Reshaping a nanobody against the S-layer protein SbsC

The target was an SbsC C-terminal domain-containing protein, possibly a single domain of it. S-layer proteins form ordered coats on bacterial cells.

Target sequence: MTSLTVTSVAGSTSGSTAITVEPGLSSGNSYKYKTAANPTMPSTGQECKTGYTAWKGTDDIAATAGQKIVVAEVDANNKCVGAGMTAVTVKE

Starting nanobody: QVQLVESGGALVQPGGSLRLSCAASGFTLAGKLVRWYRQAPGKEREWVAGMYSIRGGISYEDSVKGRFTISRDDARNTVYLQMNSLKPEDTAVYYCNVVLPEQYWGQGTQVTVSS

Here is the predicted structure of the unmutated complex.
């Protein structure tokens, strides 16, 4: 499973975070994310469906101060091929 | 000092094309997340497109996908938005955005699509 470097900075509107991810998205894959106080990292090949939200990759994400975010790269069957996590910075 | 300066906004007819430019200074653009947002009168600023690098990390808002293309020229420290098949609903002030530790915004450039 690819280790994604996830970075969070304050987003463009109140209650949002801007997330960056390296390496970039592989062709045919997409991003999912979840936020929680102590989210669990997905396993390789895990289906990232329940509890995950689709993310286009460059738009801001709604989040709450004090949370962490897990970003998962998934294949066309929503199976995890990469993941990373960071503490969330939210615009007040 | 970090600056972003947009240019290329104009009045065009429906179906027309425009290319917006965003010149960056005070930092090196390569490797940074860059985005285009737009704000129509009476509406909140909305995300349009973004890209992390030349080779990957590009995404578009659904209503512009296939019509707009974000690109960058890191040697010129410049971001572009090629807008084709323009519609009246694309009328807005377009803003360039970069994510360093902080977000930085340009002043905006006006795009008007009208007969």
């Amino acid at each position: 499973m690819t280790s994604l470097t996830v970075t969070s900075v304050a987003g463009s509107t109140s209650g949002s975070t801007a997330i960056t991810v390296e390496p970039g998205l592989s062709s045919g894959n997409s991003y999912k994310y979840k936020t929680a106080a102590n989210p669990t990292m997905p396993s390789t090949g895990q289906e990232c469906k329940t509890g995950y939200t689709a993310w286009k990759g460059t738009d801001d994400i709604a989040a709450t101060a004090g949370q962490k975010i897990v970003v998962a790269e998934v294949d066309a069957n929503n199976k995890c091929v990469g993941a990373g996590m960071t503490a969330v910075t939210v615009k007040e | 000092q970090v600056q972003l300066v947009e240019s290329g906004g104009a009045l065009v007819q429906p179906g027309g094309s425009l290319r917006l430019s965003c010149a960056a200074s005070g930092f090196t653009l390569a490797g940074k997340l860059v985005r285009w947002y737009r704000q129509a009168p009476g509406k909140e600023r909305e995300w349009v497109a973004g890209m992390y690098s030349i080779r990957g990390g590009i995404s578009y808002e659904d209503s512009v996908k296939g019509r707009f293309t974000i690109s960058r020229d890191d040697a010129r420290n410049t971001v572009y938005l090629q807008m084709n098949s323009l519609k009246p609903e694309d009328t807005a002030v377009y803003y360039c955005n970069v994510v360093l530790p902080e977000q930085y915004w340009g002043q905006g450039t006006q795009v008007t699509v009208s007969s």

The site on the target combined strand residues, including V9, A10 and A18 to E22, with loops at G11 and S12, G24 to S26, and W55 to D60. Numbering runs sequentially along each chain, without an antibody scheme. Every structure and binding outcome here was computed, and none was measured.

At the start, the nanobody's L33, R35, W47, G50, Y52 and S59 surrounded target T58. Its R35 and D62 formed salt bridges with target D60 and K56, respectively, while Q103 and W105 lay against the target loop holding S12. Each round applied one or more swaps to the reference, meaning the best design so far.

Round 1. M51K, S59D and P101R together were predicted to be damaging. In CDR2, S59 had hydrogen-bonded to target K56 and T58, whereas M51 and P101 had only grazed the target. The variant had no reliable binding pose. Aspartate may have fitted poorly where the small serine sat, but the other swaps could also have been responsible.

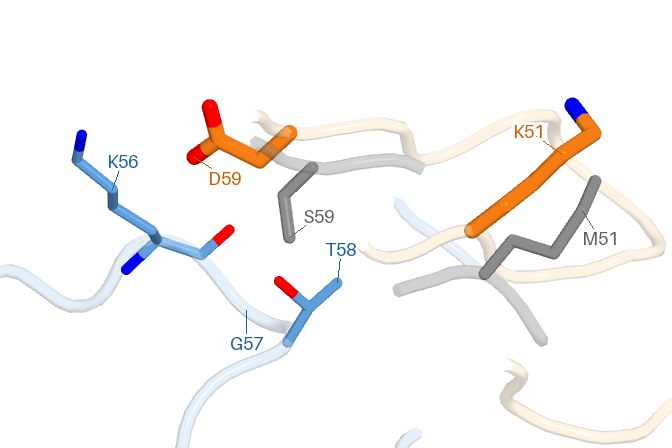
S59D and M51K near target K56, G57 and T58, with old side chains gray, new ones orange and target residues blue. These views use one predicted model apiece and draw its polar contacts as dashes; the discussion ignores those that don't recur across predictions.

Round 2. R35G with L100F was expected to hurt badly. R35 in CDR1 had paired with target D60 and hydrogen-bonded to the backbone of target T58, while L100 in CDR3 had no consistent contact. The model could not place the variant with confidence. Glycine has no side chain to replace those bonds, making it the likelier culprit.

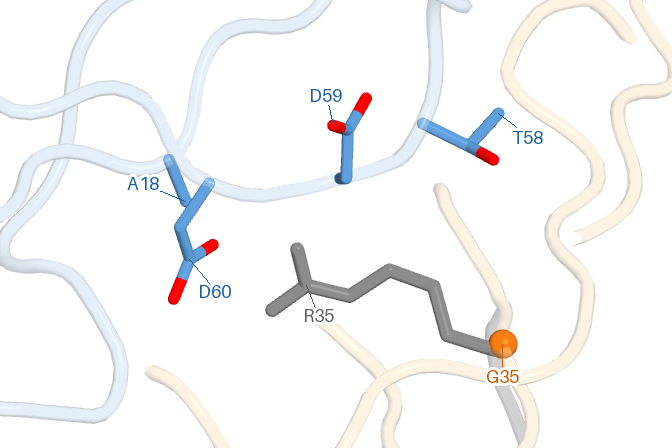
R35G, overlaid on the reference pose, with target T58, D59 and D60.

Round 3. Y52Q came out ahead in the prediction and became the reference. The CDR2 tyrosine had packed against target T20 and T58 and hydrogen-bonded to the backbone of target I19 and G57. Glutamine gave up the T58 packing, kept the rest and added a bond to the backbone of target V21. The nanobody's S53 and I54 also engaged target E22. A flexible amide, able to both donate and accept hydrogen bonds, seemed well suited to this exposed backbone.

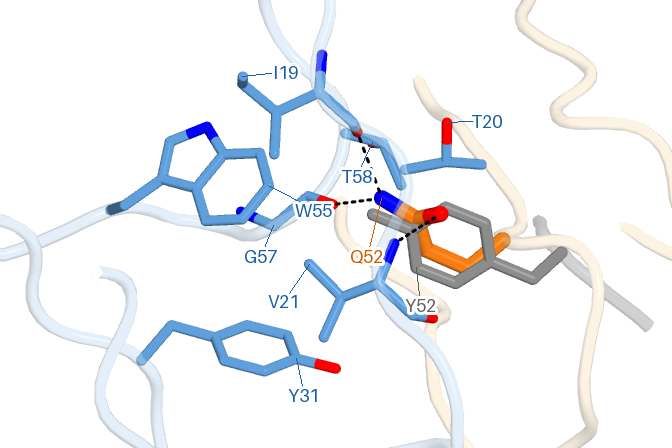
Y52Q among target I19, T20, V21, G57 and T58.

Round 4. R55K was predicted to be tolerated, with no real gain, so the reference stayed. The CDR2 arginine had brushed target G24 and L25, and lysine brushed only G24. Exchanging positive side chains at so loose a contact apparently mattered little.

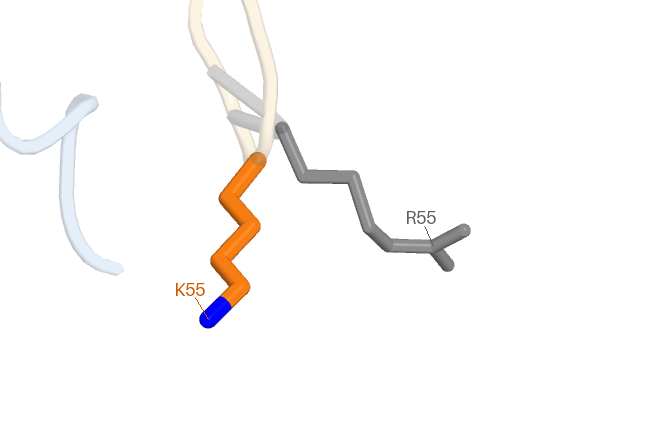
R55K, with no target residue close enough to be drawn.

Round 5. With G50Q, S53N and Q103P, the nanobody was far less likely to bind, by the model. All had been bonding positions: G50 to target T58 through its own backbone, S53 to target E22, and Q103 to the backbone of target A10. No dependable pose emerged. Crowding at position 50 or proline's constraint on CDR3 might explain it.

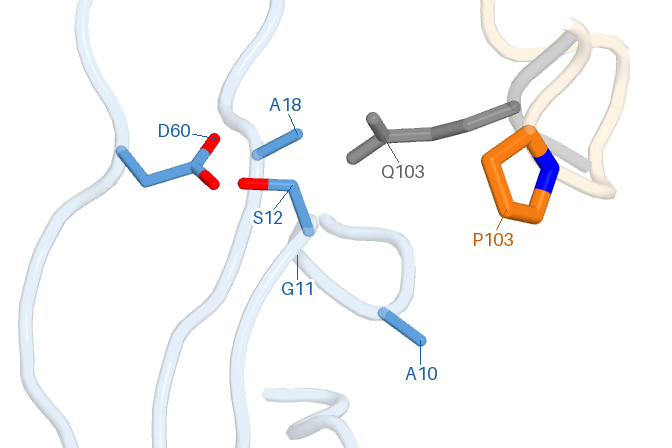
Q103P, overlaid on the reference pose, near target A10, G11 and S12.

Round 6. G31E, M51V and S59D fell far behind in the prediction, leaving no trustworthy pose. G31 in CDR1 had skimmed target E22, so a glutamate there could have met a like charge. M51 had hardly touched target T58. As in round 1, the serine bonded to target K56 and T58 was replaced, but again not on its own.

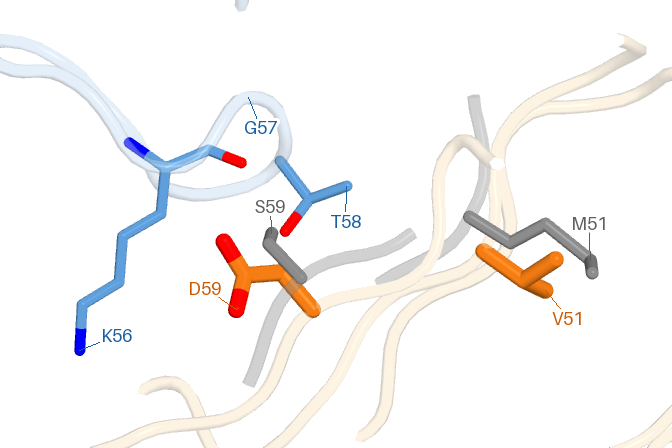
S59D and M51V beside target K56, G57 and T58.

Round 7. The combination of L33F, S59R and P101R was predicted to be very damaging. L33 in CDR1 had rested on target T58, S59 had bonded to it, and P101 had lain at the edge of target V9. The model found no convincing arrangement, perhaps because larger side chains overfilled the space around T58.

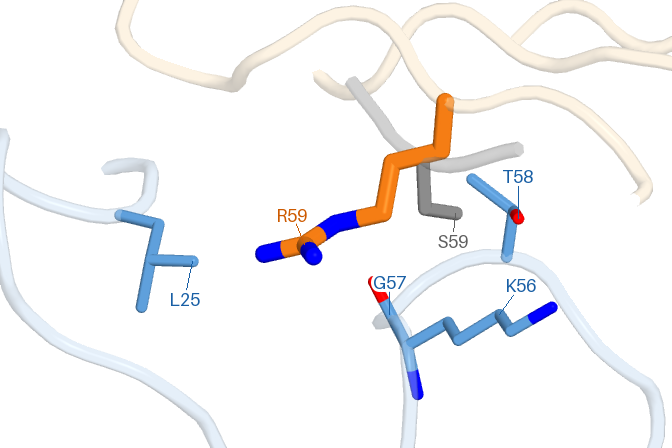
S59R near target L25, K56, G57 and T58.

Round 8. V99Y and P101T, both in CDR3, were expected to hurt. Valine had only skirted target V9 and A18, whereas tyrosine packed on target T7 and V9. Threonine lost proline's faint contact with V9. The nanobody's Y37 gained contacts with target S12 and D60, but Q52 lost its bonds to target I19 and V21, and I54 left target E22. The bulkier ring may have shifted the nanobody at CDR2's expense.

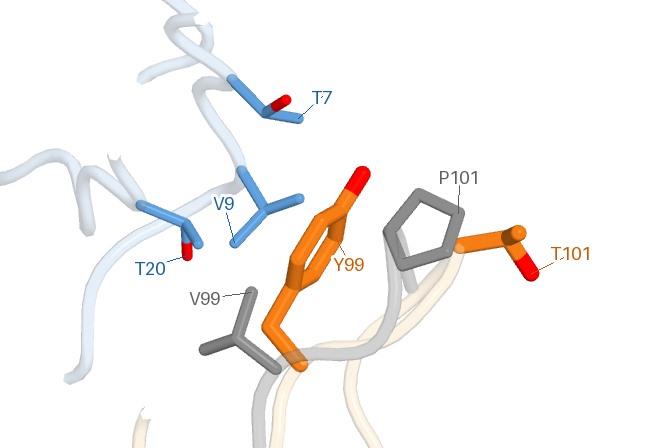
V99Y and P101T, with the old binder overlaid on the new pose, near target T7, V9 and T20.

Round 9. R55M came out level in the prediction and was not kept. Methionine, like lysine earlier, only grazed target G24, and the nanobody's Q52 picked up packing on target T58. Positive charge at position 55 appeared dispensable in this reference.

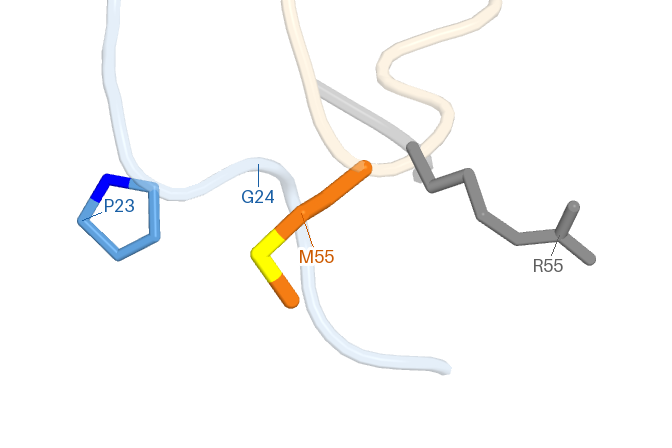
R55M next to target P23 and G24.

Round 10. L33F, G50A and S59K made binding much less likely, by the model. Each enlarged a residue that had touched target T58, and no reliable pose remained. Lysine also put a positive charge beside target K56. Crowding or repulsion was plausible, though no single swap could be blamed.

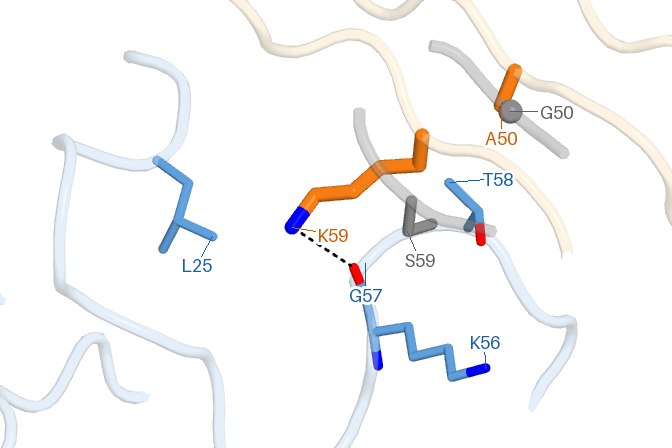
S59K and G50A near target K56, G57 and T58.

Round 11. Q52N with G56D was expected to hurt considerably. Glutamine had bonded to the backbone of target I19, V21 and G57, but asparagine held no steady contact, and the nanobody's S53 lost its bond to target E22. Aspartate merely brushed target S27 and G28 as well as L25, which glycine had already grazed. Asparagine has the same amide on a shorter chain, so lost reach was a likely contributor.

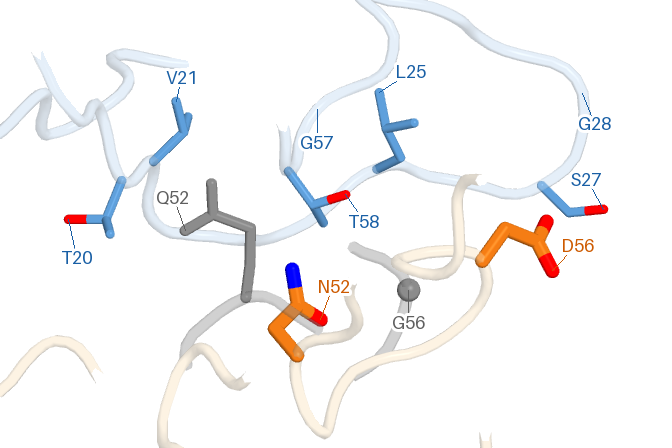
Q52N and G56D with target T20, V21, L25, S27 and G57.

Round 12. I54R, R55K and G57Y, all in CDR2, were predicted to be strongly advantageous and were carried forward together. The nanobody's G57 had scarcely touched the target. Tyrosine there packed against target L25, Y31, K56, G57 and T58 and hydrogen-bonded to the K56 backbone. R54 traded isoleucine's packing on target E22 and G24 for a bond from its own backbone to E22, which S53 released. K55 now packed on target G24 and bonded to its backbone. The ring plausibly filled an empty space between target loops, although its share of the gain was not isolated.

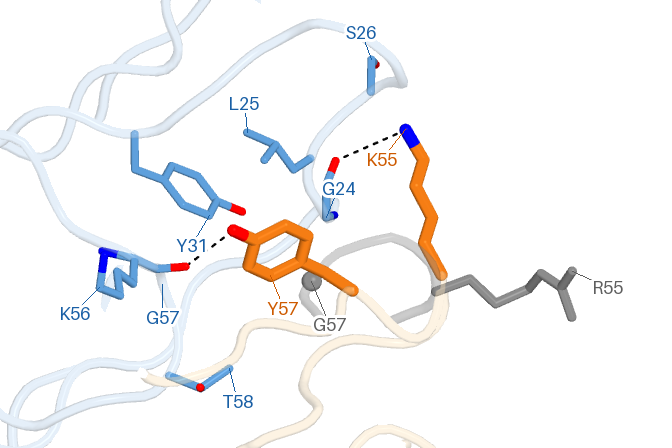
G57Y and R55K among target G24, L25, Y31, K56, G57 and T58.

Round 13. Q52Y and Y57S came out behind in the prediction. Tyrosine at 52 packed on target T20 and T58 and bonded to the V21 backbone, but lacked glutamine's bonds to target I19 and G57. Serine at 57 retained only a trace of contact with target T58. The nanobody's R54 also lost its bond to target E22. Both swaps probably loosened CDR2's hold.

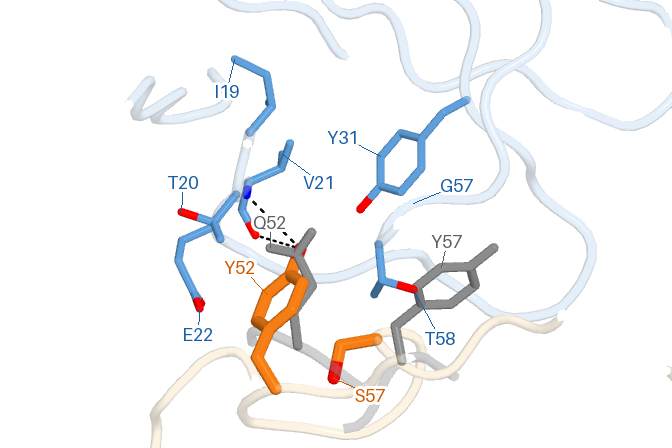
Q52Y and Y57S with target I19, T20, V21, Y31 and T58.

Round 14. K55H was predicted to be damaging. Histidine still packed on target G24 but lost lysine's hydrogen bond to its backbone. The nanobody's R54 lost its bond to target E22, and Y37 its packing on target S12. Position 55 had accepted several long, flexible side chains earlier, so a shorter, stiffer one may have suited it less, particularly with CDR2 now more closely engaged.

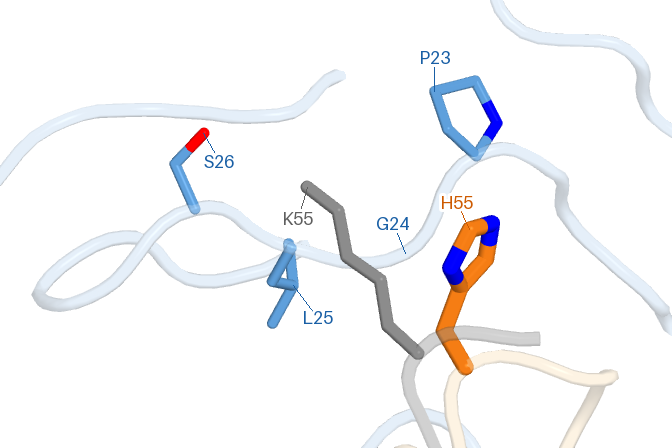
K55H beside target P23, G24, L25 and S26.

Round 15. With E102R and Q103I in CDR3, the nanobody was more likely to bind, by the model, and this became the reference. Glutamate had made no lasting contact, and arginine only grazed target V9. Isoleucine surrendered glutamine's bond to the backbone of target A10 but extended its packing from target G11 to S12. The nanobody's Y37 gained a bond to target S12 and its V99 settled on target A18 and T20, while W47 lost a bond to the target T58 backbone. Snugger packing may have outweighed the lost bonds, though neither swap was tested alone.

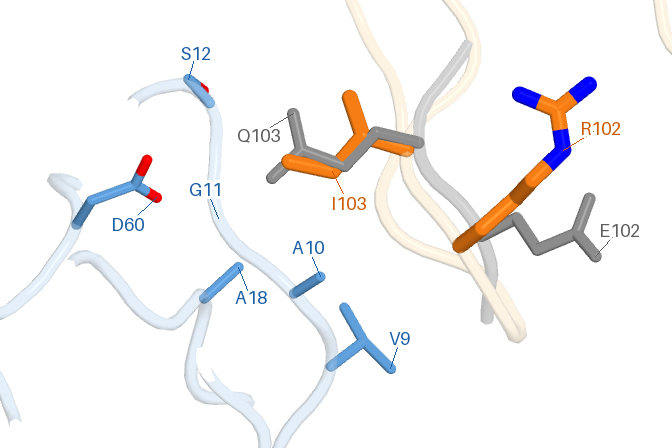
Q103I and E102R near target V9, A10, G11 and S12.

Round 16. R35W alone was expected to hurt severely. Arginine had bonded to target S12 and the T58 backbone, packed on T58 and formed the salt bridge with target D60. With tryptophan, the model gave no credible pose. A broad, uncharged ring presumably could not reproduce that polar network.

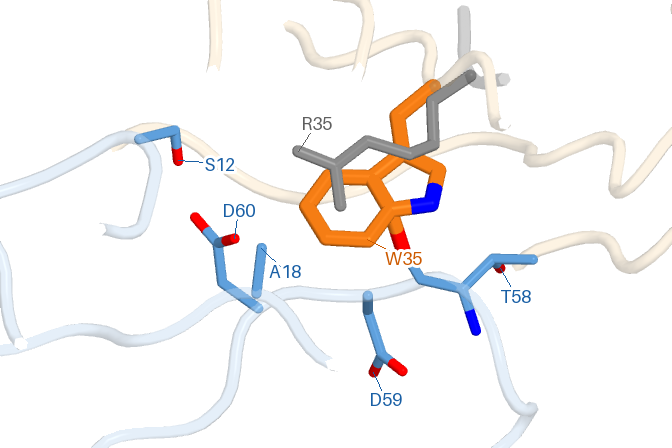
R35W with target S12, T58, D59 and D60.

Round 17. R35H, Q52L and R54K landed far behind in the prediction, with no dependable pose. Histidine is shorter than the arginine that had reached target D60, and mostly neutral. Leucine lacks the amide that had suited the backbone of target I19, V21 and G57. Either loss seemed more serious than exchanging R54 for another positive residue beside target E22.

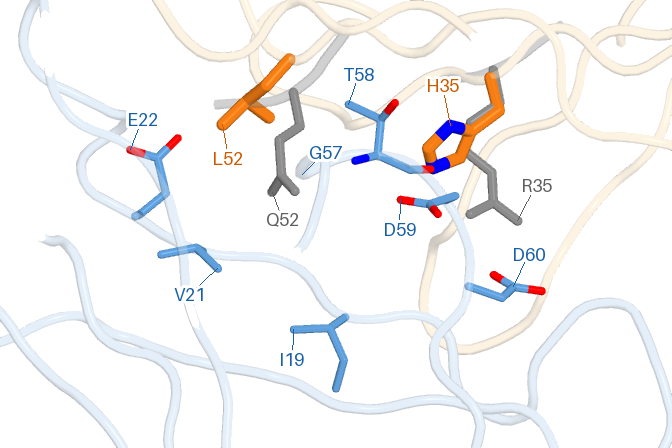
Q52L and R35H, overlaid on the reference pose, near target I19, V21, T58 and D60.

Round 18. G50R and S53N were predicted to be highly damaging. G50 had bonded through its backbone to target T58, and S53 had packed on target E22. The variant could not be placed reliably. Arginine probably needed room that this close backbone approach lacked, but a contribution from S53N could not be excluded.

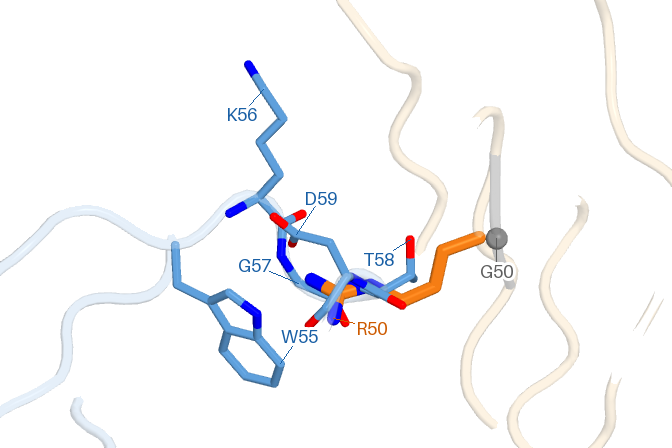
G50R, overlaid on the reference pose, beside target K56, G57, T58 and D59.

The best design was the one from round 15, carrying Y52Q, I54R, R55K, G57Y, E102R and Q103I. It came out far ahead of the start in the prediction, with a confidently modelled interface.

Final nanobody: QVQLVESGGALVQPGGSLRLSCAASGFTLAGKLVRWYRQAPGKEREWVAGMQSRKGYISYEDSVKGRFTISRDDARNTVYLQMNSLKPEDTAVYYCNVVLPRIYWGQGTQVTVSS

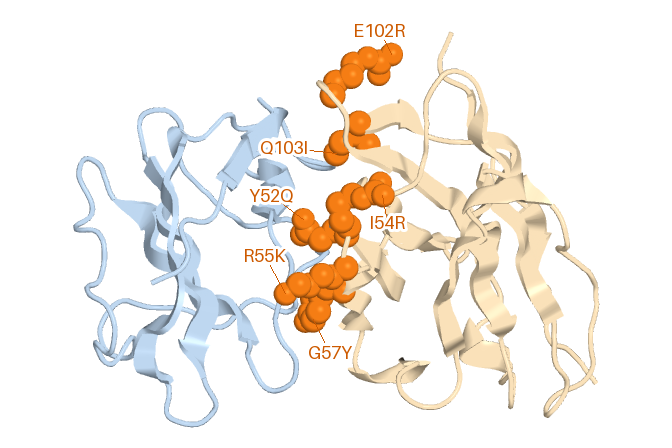
The final complex, with the target pale blue, the nanobody pale orange and side chains that differ from the start as orange spheres.

For this target, the predictions favored a close fit around its T58, built from the nanobody's L33, W47, G50 and S59, with R35 and D62 pairing with target D60 and K56. In CDR2, they favored glutamine at 52 to reach the target's exposed backbone, tyrosine at 57 against target L25 and Y31, and a long, flexible residue at 55, with R54 alongside target E22. On the other flank, they favored compact hydrophobic residues at 99 and 103, with Y37 and W105 against target S12.

The clearest things to avoid, by the model, were tryptophan in place of R35, histidine at 55 and a return to tyrosine at 52. Other replacements of R35 or Q52, added bulk at 33, 50 or 99, and either charge at 59 were also disfavored, though only ever in combination with other swaps.